Editing a minibinder against a putative cyanobacterial nucleotidyltransferase

Target, a putative nucleotidyltransferase from Cyanophyceae (possibly a single domain of it): MNSYKATARRRKQSAIAQTEKRWQQAQIIAQQASNFLRQEYGEIQVILFGSSTQRDRFHLHSDIDLAIKGLPPEHFFKVVAQLQDLSPEFQVDLVQLEYCQNSLHQLILEEGKPL

Starting binder, a helical miniprotein of 88 residues: MPGLTPEERERLRLKIQQLEATMAMIASILGEPSPEDVEDMRRYVRNFKRRKEPMPGYEILWELQLEMARSIDHPWAQALARILEEEQ

The site centred on a target helix bearing P73, F76, F77, V80 and A81, a largely hydrophobic surface. Nearby lay the target's Y99, a loop carrying Q91, and the acidic D63 and D93. The starting binder covered this area mainly with helices 1 and 2, with some help from helix 4. All structures and outcomes here are a computer model's view of the interface, and none was measured in a lab. Edited positions always belong to the binder, and each design was built on and compared with the best design so far.

1. The first edit was R13F in helix 1, where the arginine only grazed the target's Q101. With R13F, the complex was predicted to hold together about as before. F13 found no lasting partner, although the binder's R11 picked up salt bridges to the target's D65 and D93. An aromatic ring probably had little to offer this far out on the rim. The starting binder stayed the best design so far.

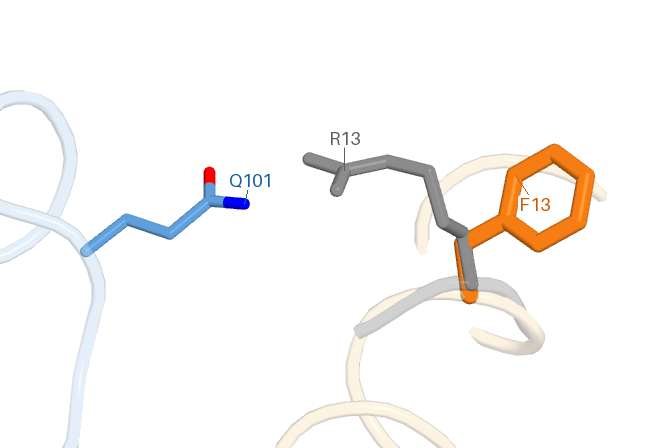
R13F near target Q101, with the old side chain in gray, the new one in orange and target residues in blue. Each close-up shows one of several predicted models, with close polar atoms joined by dashes; the text goes by what most predictions agree on, which may be fewer bonds.

2. This design combined K15R, I29R and R51V. K15 had formed a salt bridge with the target's D93, I29 had rested on target P73, and R51 had hydrogen-bonded to target Q91. Edited this way, the binder was expected to bind about as strongly. R15 kept the salt bridge, R29 still lay against P73, and V51 touched target Q84 and Q91. The binder's K52 took up a hydrogen bond to Q91, which may have covered for the missing arginine. None of the edits was kept.

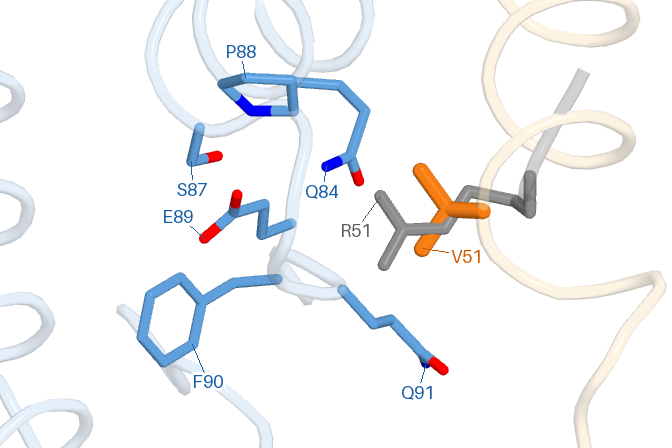
R51V beside target Q84 and the loop from S87 to Q91.

3. D40N removed a negative charge from helix 2, where the aspartate lay against the target's F77 and K78. In this variant, the binder's modelled hold on the target was essentially unchanged. N40 stayed with K78 but left F77, and the binder's R13 gained a hydrogen bond to target Q101. The charge seemed to matter little despite the neighbouring lysine. The edit was dropped.

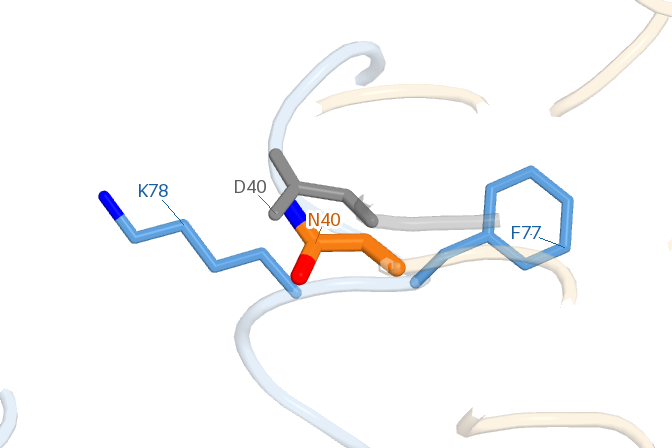
D40N with target F77 and K78.

4. Next came R13T, A21Y and I26N, all in helix 1. R13 had skimmed the target's Q101, A21 had sat against target Y99, and I26 had covered target P73 and E74. Together the edits were a predicted loss for binding. T13 had no stable contact, Y21 spread across target Y99, C100 and Q101, and N26 hardly reached P73. The binder's M25 also left P73, and its T22 lost a hydrogen bond to target Q96. A polar residue at 26 may have cost hydrophobic contact, or bulk at 21 may have displaced the helix, but the effects could not be separated. The starting binder remained ahead.

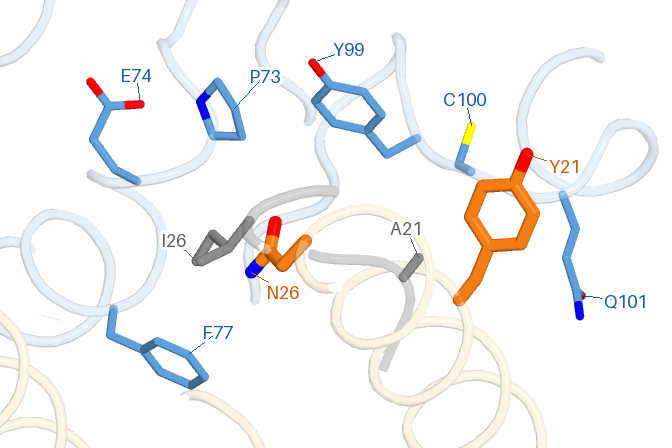
A21Y and I26N among target P73, E74, F77 and Y99 to Q101.

5. A21L, M25Y and I26P changed the same stretch. A21 had touched the target's Y99, M25 had spanned target P73 and Y99, and I26 had met target P73 and E74. Predicted affinity for this variant fell sharply. L21 reached target C100 and Q101, Y25 kept only Y99, and P26 lay against P73 and Y99. The hydrogen bond from binder T22 to target Q96 disappeared again. Proline lacks the backbone NH that a helix needs, making I26P a plausible culprit, though enlarging position 21 or replacing M25 could also have hurt. The edits were discarded.

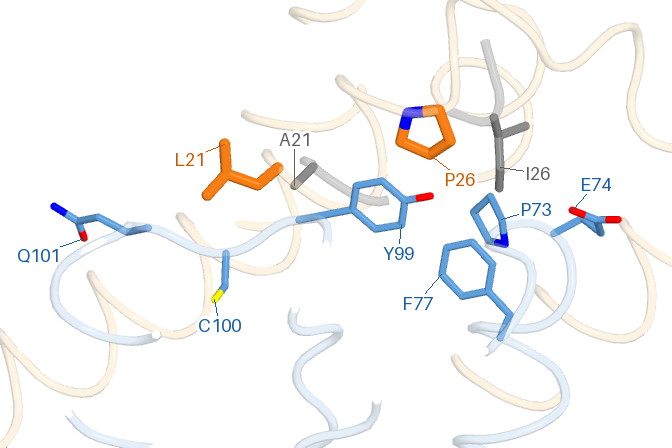
I26P and A21L with target P73, E74, F77 and Y99 to Q101.

6. R51E reversed the charge of the helix 2 residue that hydrogen-bonded to the target's Q91. The model's guess was that binding stayed about the same. E51 touched target Q84 and Q91 and made a backbone hydrogen bond with Q91, while the binder's M55 also settled against that glutamine. With both valine and glutamate tolerated, position 51 apparently did not need a positive charge. R51E was not kept.

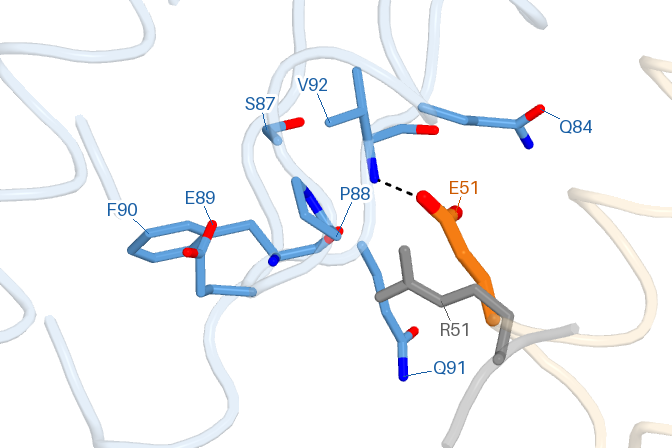
R51E beside target Q84 and residues S87 to V92.

7. M23R put a charged side chain in helix 1, in place of a methionine that leaned on the target's F77. Owing to this edit, the complex was predicted to strengthen. R23 itself made no persistent target contact, but the binder shifted its pose. Binder L14 met target F49, K15 gained a salt bridge to target D65, and Q17 hydrogen-bonded to target S103. In exchange, binder Q18, L19 and T22 gave up their links to target V95, F77 and Q96, respectively. The benefit seemed to come from reseating the binder, though the contacts did not show why arginine caused that. This became the best design so far, and later designs carried M23R.

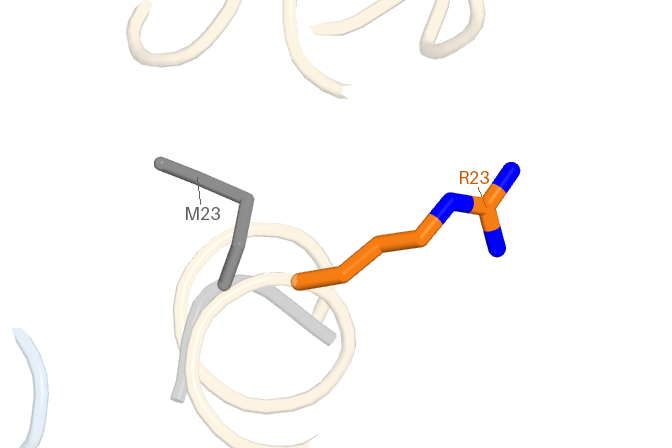
M23R, with the old binder laid onto the new pose and no target residue near enough to be drawn.

8. D40Y replaced the aspartate that still lay against the target's F77 and K78. With tyrosine there, the binder was expected to bind just about as strongly. Y40 kept both neighbours and extended to target A81. A ring suits that mostly nonpolar surface, but the wider contact was apparently not enough by itself. The M23R binder stayed the best design so far.

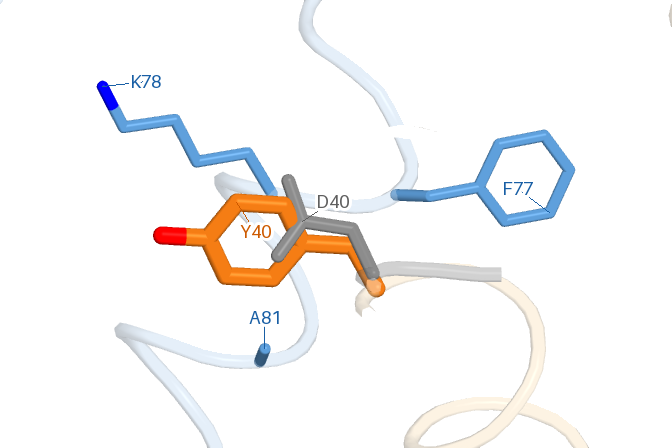
D40Y with target F77, K78 and A81.

9. This design joined L14N, R51Y and M55Y. L14 had rested on the target's F49, R51 on target Q91, and the loop residue M55 had just brushed target H61. In this variant, the computed hold on the target was about the same. N14 lost its contact, while Y55 settled against H61. Y51 lay along target Q84, P88, F90 and Q91 and hydrogen-bonded to the P88 backbone. Gains and losses may have cancelled, or each may have been small. All were left behind.

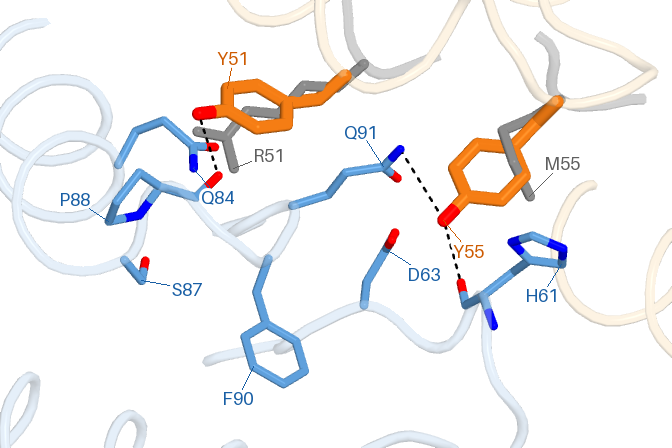
R51Y and M55Y with target H61, D63, Q84, P88, F90 and Q91.

10. S28T added a methyl group to a helix 1 serine that touched and hydrogen-bonded to the target's Y99. The edit was predicted to be binding-neutral. T28 made the same contacts, presumably because it retained the hydroxyl and the methyl found nothing new to reach. Serine was retained.

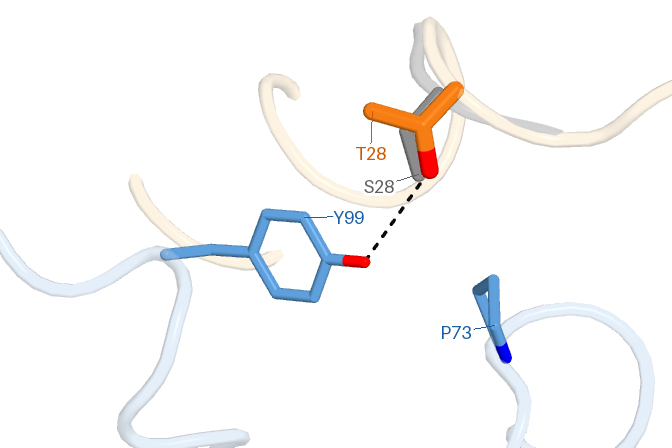
S28T near target P73 and Y99.

11. L14A shortened the helix 1 leucine that met the target's F49. Predicted affinity stayed roughly level. A14 no longer reached the target, and the binder's A21 slipped off target Y99. This suggested that the leucine's contact, although acquired with M23R, was not what sustained that improvement. The edit was not adopted.

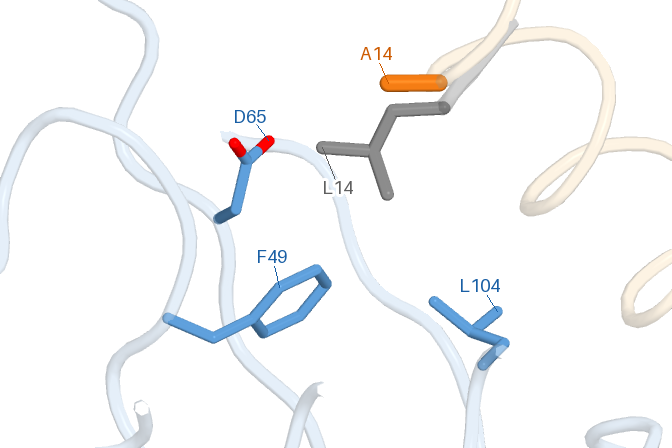
L14A with target F49, D65 and L104.

12. K52R altered a helix 2 lysine that formed salt bridges with the target's D63 and D93 and touched target Q91. By the model's estimate, binding was left about unchanged. R52 held none of those contacts. Elsewhere, binder E7 met target H59, K15 drew against D93, and Q18 hydrogen-bonded to target D65. These may have compensated, or the exposed salt bridges may have been worth little. Lysine stayed.

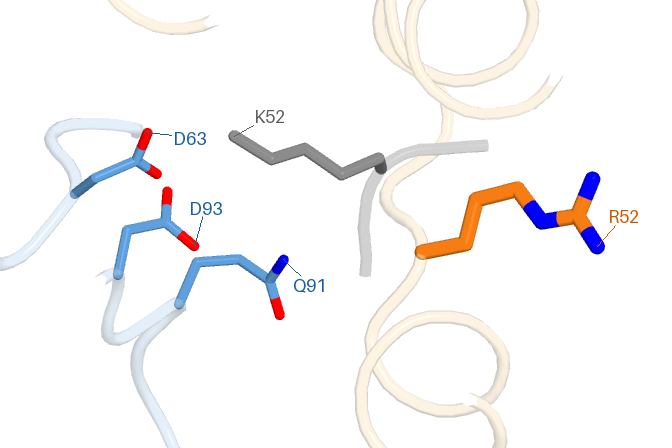
K52R with target D63, Q91 and D93.

13. L14K, I26L and L80N came together. L14 had touched the target's F49, I26 now sat on target F77, and L80 in helix 4 only skirted that ring. With these edits, the modelled complex stayed about as stable as before. K14 landed near the like-charged target R57, N80 had no regular contact, and binder Q18 left F49. L26 remained on F77, joined by the binder's M25. Keeping a helix-friendly hydrophobic residue at 26 probably preserved the central packing. The edits were not carried forward.

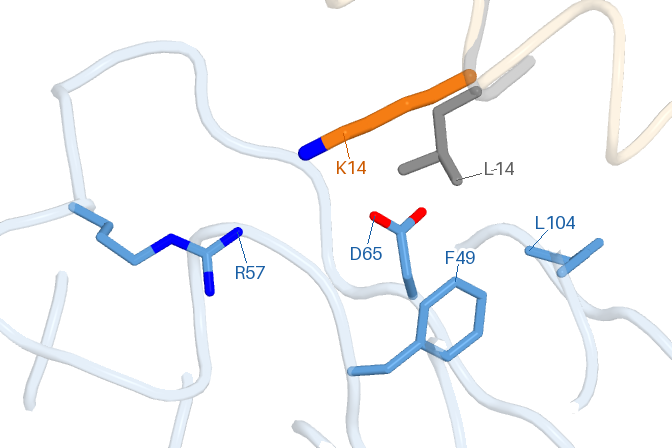
L14K with target F49, R57, D65 and L104.

14. This design made D40Y, R51F and I83L. D40 had bordered the target's F77 and K78, R51 had leaned on target Q91, and I83 in helix 4 had no consistent target contact. So edited, the binder was predicted to bind more strongly. Y40 covered target F77, K78 and A81, F51 lay along target Q84, E89, F90 and Q91, and L83 stayed off the target. Binder R50 and K52 gained hydrogen bonds to the target's P88 backbone and Q91, respectively, and Q18 regained target V95. Binder A21 and N47 lost touch with target Y99 and Q84. The rings may have seated helix 2 better together. However, D40Y alone had been neutral, as had the design containing R51Y, and an internal effect of I83L was possible, so no single edit could be credited. This became the best design so far, with all its edits kept.

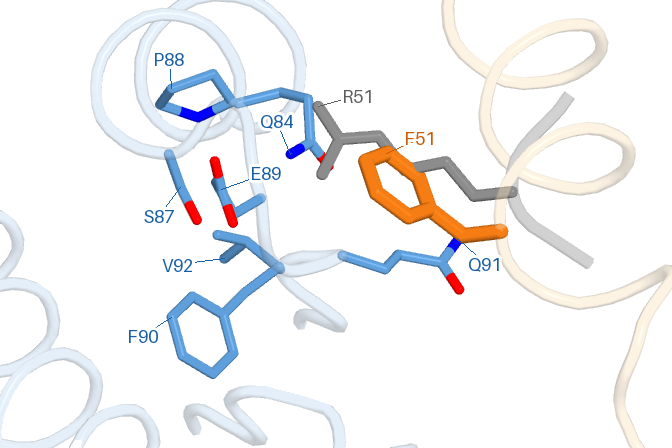
R51F against target Q84 and residues S87 to V92.

15. R11N shortened a helix 1 arginine that lay against and hydrogen-bonded to the target's H59. In the R11N variant, the predicted hold on the target scarcely changed. N11 made no lasting contact, suggesting that this interaction at the edge contributed little. The edit was set aside.

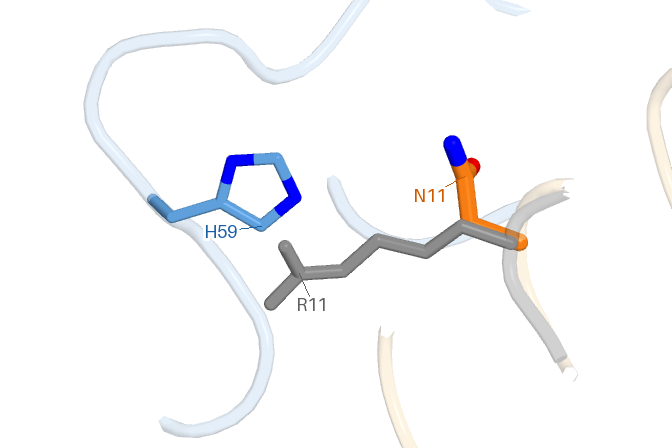
R11N near target H59.

16. R13E, L30P and L84I changed residues in helix 1, the following loop and helix 4, none of which was reliably touching the target. The combination was computed to be binding-neutral. E13 and I84 stayed clear, and P30 merely grazed target E74. Proline was probably easier to accommodate in this loop than within a helix. The edits were not kept.

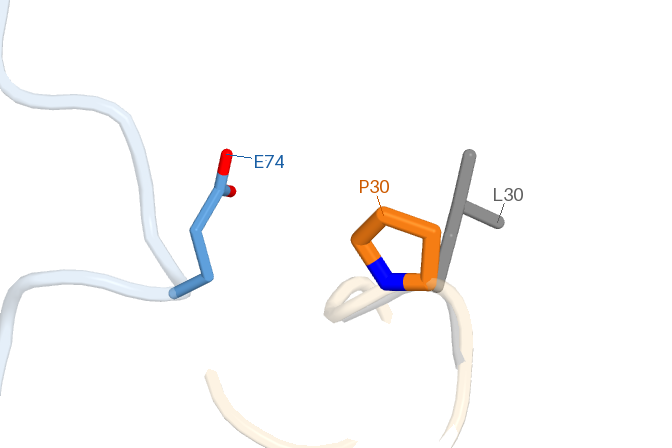
L30P near target E74.

The best design overall was design 14, carrying M23R, D40Y, R51F and I83L. Its predicted binding was far better than the starting binder's, and its interface was modelled with confidence.

Final binder: MPGLTPEERERLRLKIQQLEATRAMIASILGEPSPEDVEYMRRYVRNFKRFKEPMPGYEILWELQLEMARSIDHPWAQALARLLEEEQ

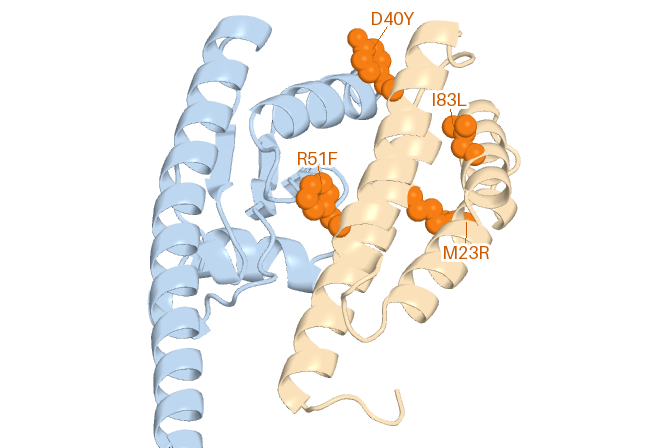
The whole final complex, with the target in pale blue, the binder in pale orange and the side chains that differ from the start as orange spheres.

For this target, the predictions favored hydrophobic cover over P73, F76, F77 and V80, supplied by binder T22, M25, I26, M41, Y44 and W76, although most of these were never varied. Position 26 accepted isoleucine or leucine, and a small hydroxyl side chain at 28 suited target Y99. The preferred combination had aromatic rings at 40 and 51, facing target F77 to A81 and the Q91 loop, together with leucine at 83. Arginine was favored over methionine at 23, apparently through its effect on the pose.

Binder K15 and K52 complemented the acidic patch of target D63, D65 and D93, and R43 paired with target D85, but the salt bridges from 52 appeared dispensable. Binder positions 11, 13 and 14 tolerated every replacement tried alone. What the predictions argued against was combining a bulkier residue at 21 with asparagine or proline at 26, in the stretch of helix 1 that spanned target P73 and Y99.